Side chain swaps in a minibinder against a YoeB family toxin

The target was a YoeB family toxin from a type II toxin-antitoxin system of Lactiplantibacillus.

Target sequence: MIFESLDEIEKLPVKYQVIPYKKVVTKDLPKLDRLNLRSDFDEIVEILRRKPQAHLRHNEKLSGYTSQGQRSMRINQKHRVVFSIGKTEVFIWSAWGHYTKR

Starting binder sequence: QSDELYKKVEDFLKSPIGATEAAEYLSDGDKKILAPYLKFMYNVNKSNFSKEQAEKIEKLIEELKKQ

Structure prediction before any mutation:
């Protein structure tokens, strides 16, 4: 398996709209801002809008999820972006905490 | 379910209603949620909108600041 670089990903065309759940924009992002972690979140967004299956930021399928095939990318050791990939959208469900949900 | 806000934005962009009239239909609570959501959509998804659509979104963001 070939590992990808952020530099190569950022050259790819934008293919997806990134659609956040309301708590992401009202709760999670303000908390990331206060911890100076917004740039890590923004980097993940740039990956997600271009190639959300890229092997970066410990991109992994969440175990225990039954209906949505949700994935995560790491902001840091404590916090992750939880997302799912649609046909033309990437939905962000969470950008705070580190959970595997059933 | 989590796409309620997305649908509201999509409906606004399809409608002939301008930003001032659209803002008048929003409760104070809805404005608090929609403002950060629109800023995200504009900043991240701008390339997916026409110039006209991006302008409509930008004008609504500005109108919501007047609150």
């Amino acid at each position: 398996m070939i590992f990808e670089s952020l530099d190569e990903i950022e050259k790819l065309p934008v293919k997806y709209q990134v659609i956040p759940y309301k708590k992401v924009v009202t709760k999670d992002l303000p908390k990331l801002d206060r911890l100076n972690l917004r740039s890590d979140f923004d980097e993940i967004v740039e990956i997600l809008r271009r190639k959300p299956q890229a092997h970066l930021r410990h991109n992994e399928k969440l175990s225990g999820y039954t209906s949505q095939g949700q994935r995560s990318m790491r902001i840091n050791q404590k916090h992750r972006v939880v997302f799912s990939i649609g046909k033309t959208e990437v939905f962000i469900w969470s950008a705070w905490g580190h959970y595997t949900k059933r | 379910q989590s796409d309620e806000l997305y649908k509201k934005v999509e409906d606004f962009l399809k409608s002939p209603i301008g930003a001032t009239e659209a803002a008048e239909y929003l409760s104070d609570g809805d404005k608090k949620i929609l403002a950060p959501y629109l800023k995200f959509m504009y900043n991240v998804n701008k390339s997916n909108f026409s110039k006209e659509q991006a302008e409509k979104i930008e004008k609504l963001i500005e109108e919501l600041k007047k609150q």

All structures and effects described here are computed predictions, not measurements, and may not reflect real binding.

The first variant swapped S to E at position 47, in the binder's third helix, where the serine grazed the target's V14 and R49. Predicted binding was essentially unchanged. The glutamate formed a salt bridge with the target's R49, but exposed charge pairs compete with water and often add little. The starting design stayed.

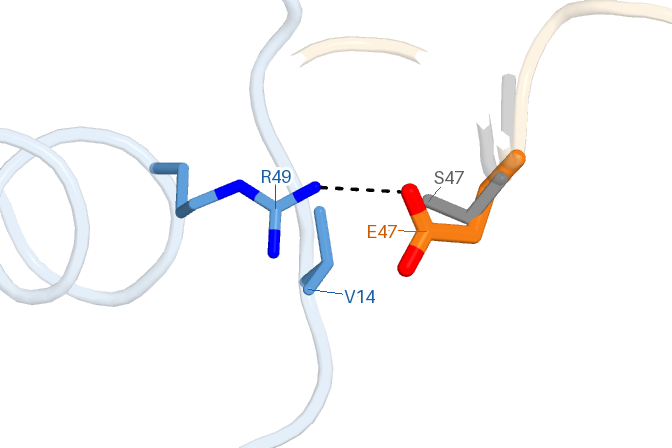
Position 47 is shown as S and E near the target's V14 and R49, with the old side chain gray, the new one orange and target residues blue. Throughout, dashed lines are the polar contacts of just the one model drawn; the text counts only contacts that most of the models share.

On the same helix came N to D at position 45. The asparagine lay against the target's Q17 and hydrogen bonded to the backbone of its V18. This variant was predicted to bind far worse, could not be placed reliably on the target, and was dropped. Aspartate has nearly the same shape but lacks the amide's hydrogen bond donor, and its charge probably suited that backbone poorly.

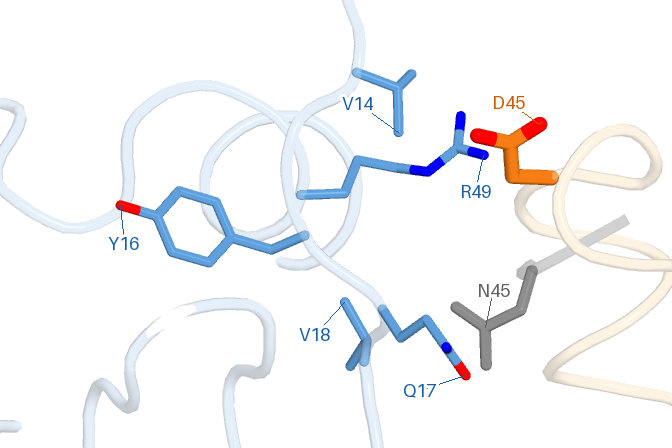
N to D at position 45 is laid onto the earlier pose, near the target's Q17, V18 and R49.

Next was N to F at position 48, where the asparagine touched the target's Q17. Predicted binding was stronger. The ring stretched along the target's V14, K15, Y16 and Q17, probably covering surface that the small polar side chain had left open. This became the best design so far.

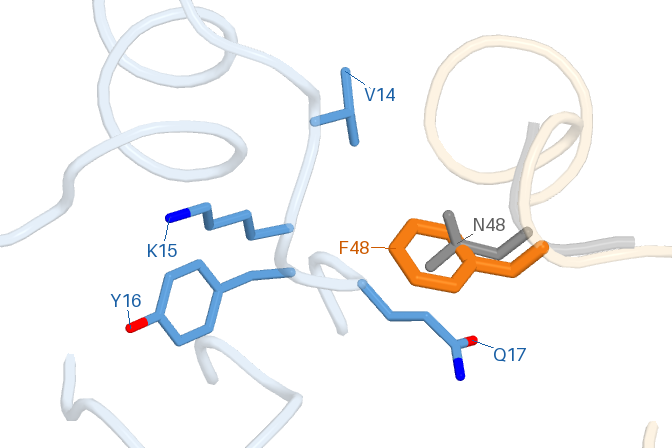
N to F at position 48 is shown with the target's V14, K15, Y16 and Q17.

Three swaps followed together: Y to R at position 6, P to L at position 36 and F to L at position 40. On the target, the tyrosine touched I19, the proline brushed V25, and the phenylalanine nestled among V18, P20, V25, L29 and F41. The combination was predicted to destabilize the complex severely and was discarded. No dependable pose emerged, so blame was hard to assign, though removing two rings from greasy surfaces was a plausible cause.

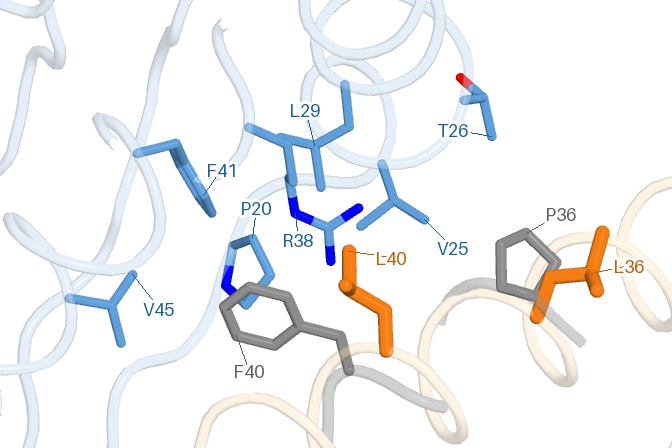
F to L at position 40 and P to L at position 36 appear near the target's P20, V25, T26, L29 and F41.

Another variant combined Y to L at position 37, V to M at position 44 and S to G at position 47, all in the third helix. The tyrosine rested on the target's P20 and V25. The valine met the target's V18 and V45, with a backbone hydrogen bond to its R49, and the serine skimmed its V14 and R49. Predicted binding was much weaker, the binder's placement became uncertain, and the swaps were set aside. A lost ring, crowding by methionine or a helix loosened by glycine could each have contributed.

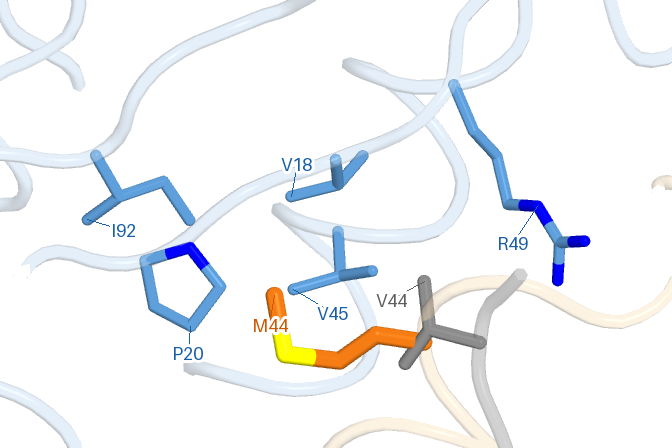
V to M at position 44 is shown among the target's V18, P20, V45, R49 and I92.

A to K at position 54 changed a residue in the fourth helix that had no lasting contact with the target. Predicted binding held steady. The lysine also stayed clear of the target, which likely explained the indifference, and it was not kept.

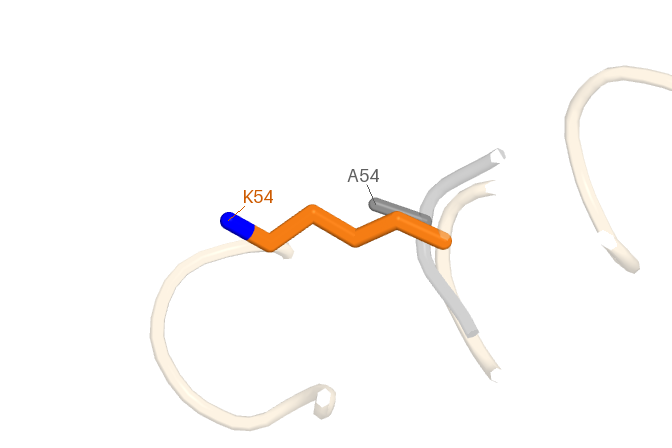
A to K at position 54 is shown with no target residue close enough to draw.

Then came D to F at position 3, Y to F at position 37 and N to R at position 43. The aspartate, in the binder's opening loop, lightly touched the target's P20, Y21 and K22. The tyrosine lay on the target's P20 and V25, and the asparagine had no regular partner. This variant was predicted to bind better and became the best design so far.

The binder's F3 now settled against the target's I19, P20, Y21, F91 and W93, a hydrophobic, aromatic patch that should suit a ring better than a charge. The binder's F37 met the target's I19 and P20, while its R43 formed a salt bridge with the target's D42 despite the nearby positive charge of the target's R38. The binder's Y6 also gained a hydrogen bond to the target's Q17, and its M41 reached the target's I19. The three swaps had to share the credit.

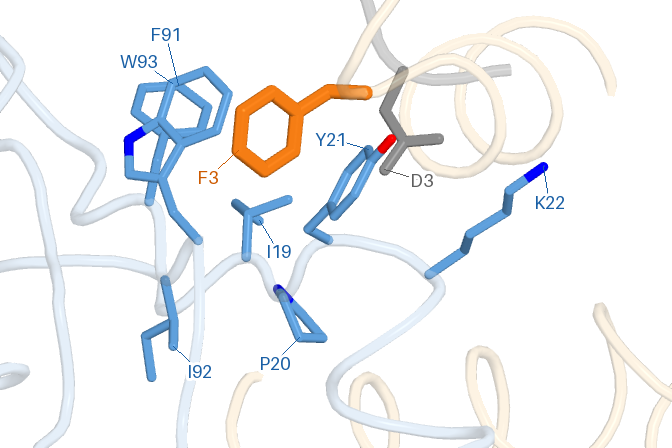
D to F at position 3 is shown with the target's I19, P20, Y21, K22, F91 and W93.

The following variant paired F to N at position 3, the ring on that aromatic patch, with A to K at position 54, away from the target. Predicted binding was far weaker, and the pair was rejected. Neither new side chain held on to the target, and the pose shifted. The binder's L5 and Y6 lost their contacts, while its I17, E21 and Y25 met the target's Q17, F91 and Y21, respectively. Since the lysine alone had been neutral in an earlier design, losing the ring was the likely cause.

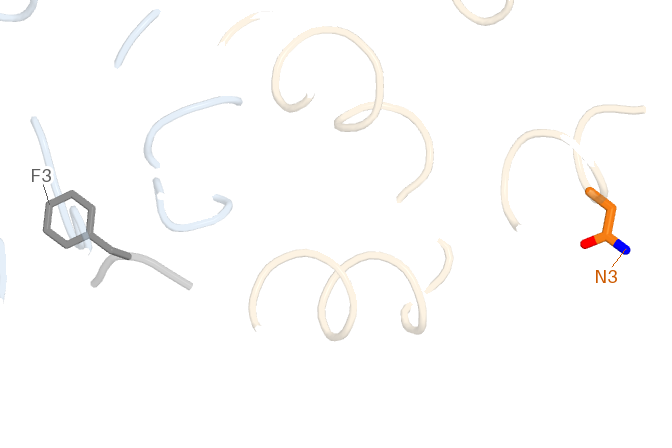
F to N at position 3 is shown with the old binder laid onto the new pose and no target residue close enough to draw.

S to P at position 2 was tried with P to L at position 36. The serine sat against the target's Y21 and W93, and the proline against its V25. These swaps were predicted to stabilize the complex, giving a new best design so far. The binder's P2 kept the serine's partners, and its L36 reached the target's T26 as well as V25. Proline sits well against aromatic rings, and leucine offers more reach and fits a helix more comfortably, so either could have helped.

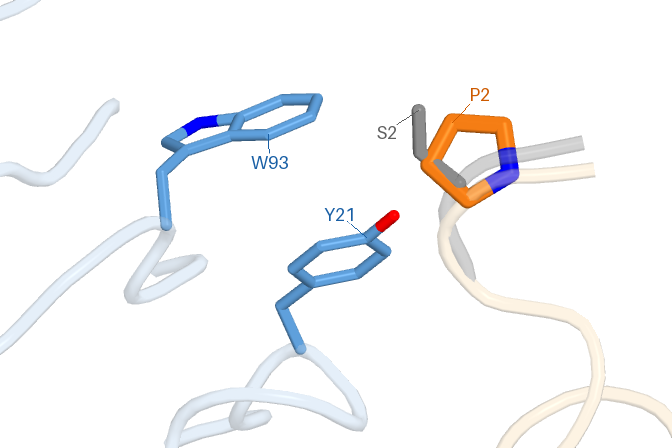
S to P at position 2 is shown beside the target's Y21 and W93.

The next pair was R to Q at position 43 and F to E at position 49. The arginine paired with the target's D42, close to its R38, while the phenylalanine, in a loop after the third helix, just brushed the target's Q17. The variant was predicted to bind much worse and was not kept. Neither replacement made a lasting contact. The missing salt bridge may have mattered, but the phenylalanine may also have supported the binder's own fold.

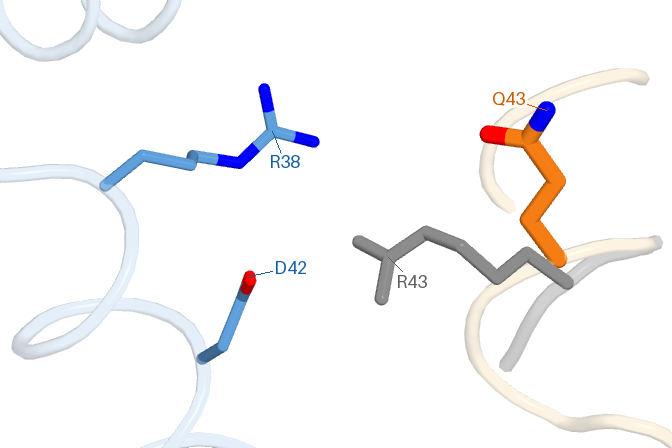
R to Q at position 43 is shown near the target's R38 and D42.

F to M at position 3 came with F to Q at position 40. The first ring covered the target's patch around Y21, F91 and W93, and the second filled its site around V18, V25 and F41. Predicted binding weakened sharply, no trustworthy pose remained, and both swaps were dropped. Flexible methionine may have been a poor substitute for a flat ring, and glutamine would have brought a polar group into greasy surroundings.

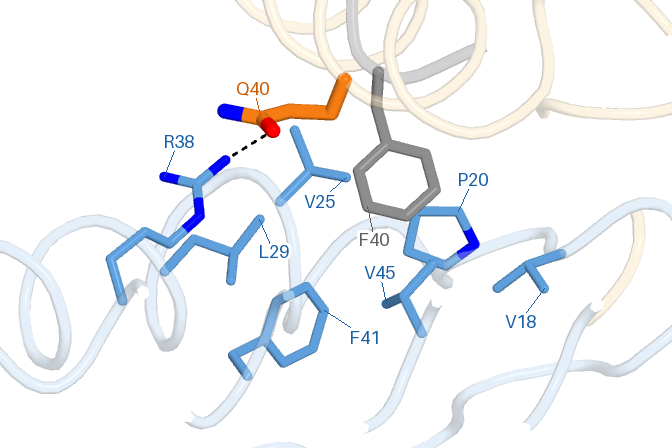
F to Q at position 40 is shown among the target's V18, P20, V25, L29 and F41.

Another variant made I to A at position 33, which touched the target's K22 and T26, and S to E at position 47, which grazed its V14 and R49. Predicted binding stayed about the same, so neither was adopted. The alanine made only faint contact with the target's K22, V25 and T26, and the glutamate again paired with its R49. Both swaps may have been minor, or they may have offset each other.

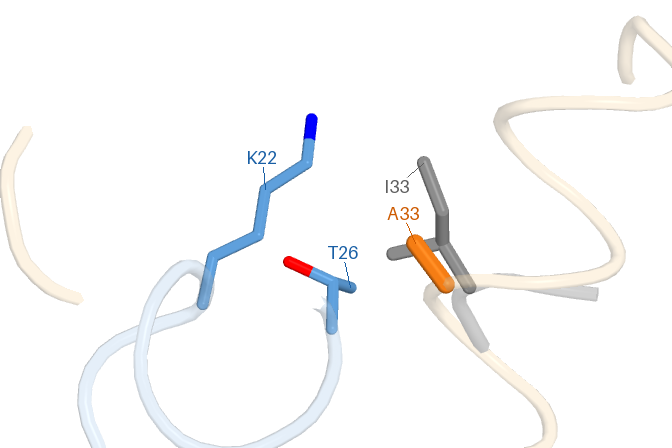
I to A at position 33 is shown near the target's K22 and T26.

L to Y at position 5 was combined with L to A at position 36 and F to L at position 40. The first leucine touched the target's K22, the second its V25 and T26, and the phenylalanine its hydrophobic site around F41. The set was predicted to destabilize the complex greatly and was discarded. The tyrosine still met the target's K22, but the alanine hardly reached its V25 and the new leucine held only its F41. The binder's P2, M41 and V44 also lost contacts, although its F37 gained the target's V25. Shrinking two neighbors on one helix face probably loosened the fit more widely.

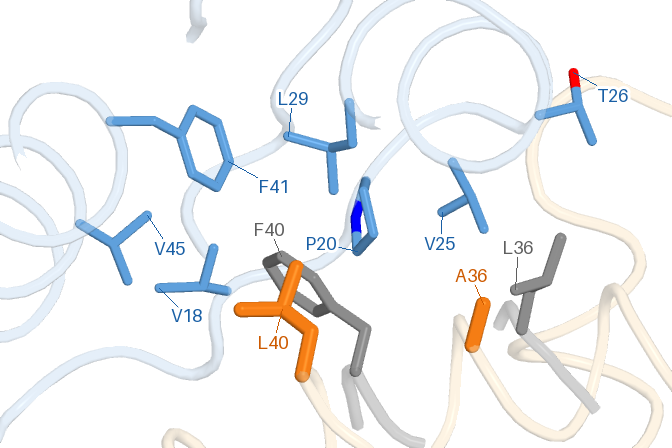
F to L at position 40 and L to A at position 36 appear near the target's V18, V25, T26, L29 and F41.

F to L at position 37 and F to A at position 40 followed. The former rested on the target's P20, which the latter also touched along with V18, V25, L29 and F41. Predicted binding was far weaker, with no clear placement on the target, and the design stayed as it was. The smaller side chains presumably left much of this hydrophobic surface uncovered.

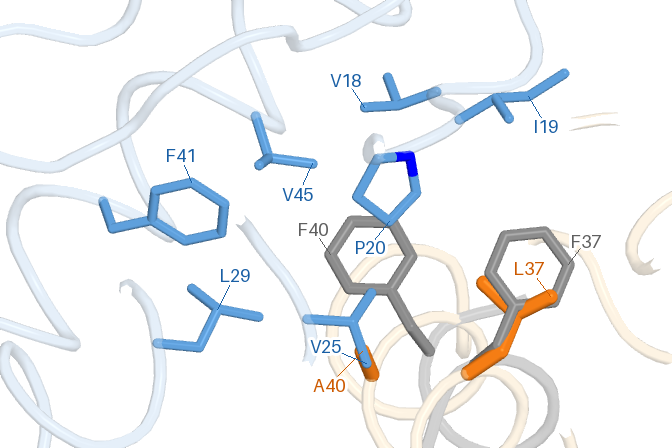
F to A at position 40 and F to L at position 37 appear near the target's V18, I19, P20, V25 and F41.

T to D at position 20 and Q to E at position 53 altered the second and fourth helices, where neither residue regularly met the target. Predicted binding hardly moved. The new acidic side chains also stayed out of the interface, probably leaving them little influence, and were not carried forward.

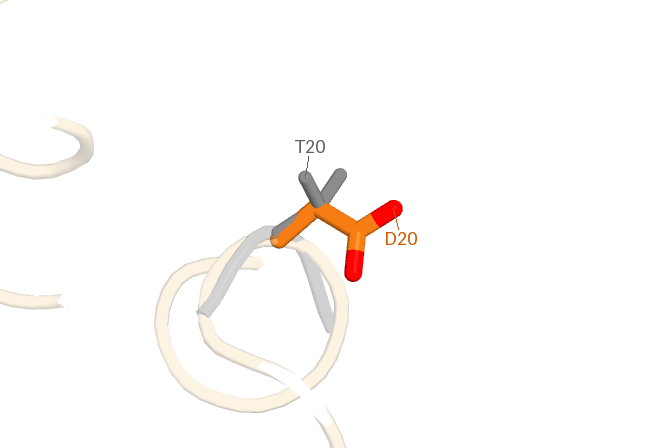
T to D at position 20 is shown with no target residue close enough to draw.

F to L at position 40 was then made alone, replacing the ring among the target's V18, P20, V25, L29 and F41. It was predicted to bind worse and was rejected. Leucine reached only the target's P20 and F41, while the binder's M41 lost the target's I19 and its V44 lost the target's V18. Being hydrophobic was apparently not enough, and the site seemed to need the ring's size and shape. This swap probably contributed to the larger drops in the combinations that contained it.

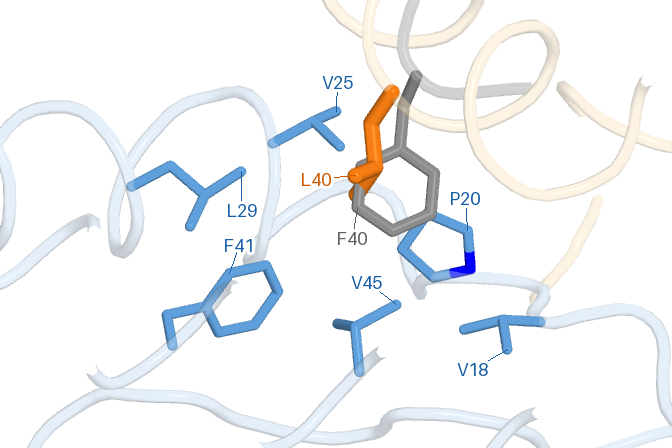
F to L at position 40 is shown with the target's V18, P20, V25, L29, F41 and V45.

I to A at position 33 was also tried alone, where the isoleucine leaned on the target's K22 and T26. Predicted binding was about level, and the isoleucine stayed. Alanine merely skimmed the target's K22, V25 and T26, suggesting that bulk here contributed little.

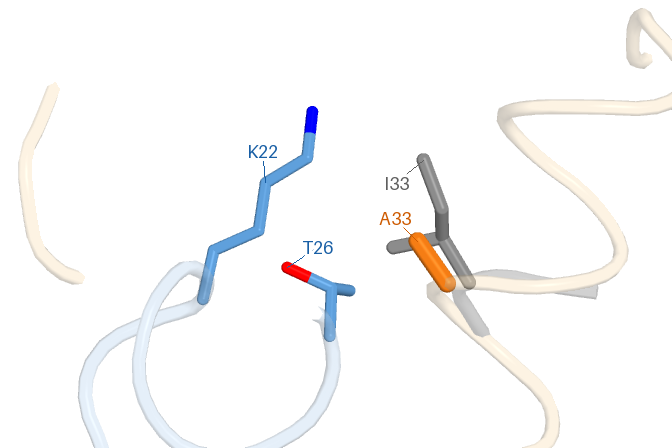
The lone I to A swap at position 33 is shown beside the target's K22 and T26.

A further variant joined F to R at position 40, R to K at position 43 and V to A at position 44. These residues had supplied, in order, the ring near the target's F41, the salt bridge to its D42, and contacts with its V18, V45 and R49. Predicted binding was much weaker, the pose became unreliable, and the swaps were dropped. Arginine would have put a charge in a hydrophobic site and alanine would have removed packing beside it, though no single swap could be blamed.

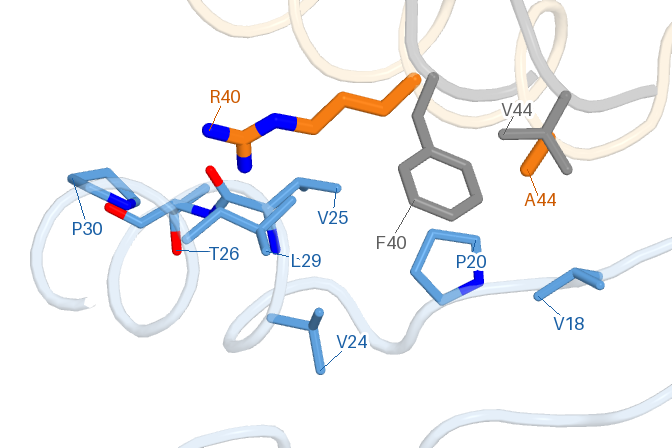
F to R at position 40 and V to A at position 44 are laid onto the earlier pose, near the target's V18, P20, V25 and L29.

The best design overall carried S to P at position 2, D to F at position 3, P to L at position 36, Y to F at position 37, N to R at position 43 and N to F at position 48. It was predicted to bind far better than the start, with a confidently modelled interface.

Final binder sequence: QPFELYKKVEDFLKSPIGATEAAEYLSDGDKKILALFLKFMYRVNKSFFSKEQAEKIEKLIEELKKQ

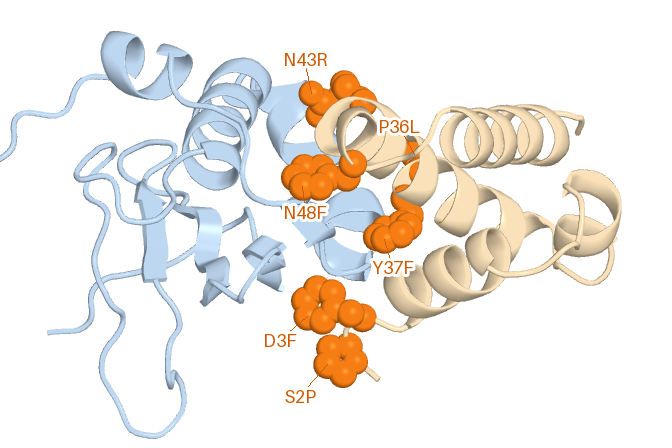
The whole final complex shows the target in pale blue, the binder in pale orange and side chains that differ from the start as orange spheres.

For this target, the predictions favored phenylalanine at three binder positions: 40 in the hydrophobic site formed by the target's V18, P20, V25, L29 and F41, 3 on its patch around Y21, F91 and W93, and 48 along its V14 to Q17. They also favored a neutral amide at binder position 45, bonded to the backbone of the target's V18. Support for the binder's P2, Y6, L36, F37, R43 and V44 came only from combined swaps, but pointed to hydrophobic coverage around those anchors and a positive charge near the target's D42.

The predictions argued against smaller or polar replacements at binder positions 3 and 40, and against aspartate at 45. Binder positions 20, 33, 47, 53 and 54 tolerated the swaps to charged residues or alanine tried there, but showed no clear gain in predicted binding, even with a new salt bridge.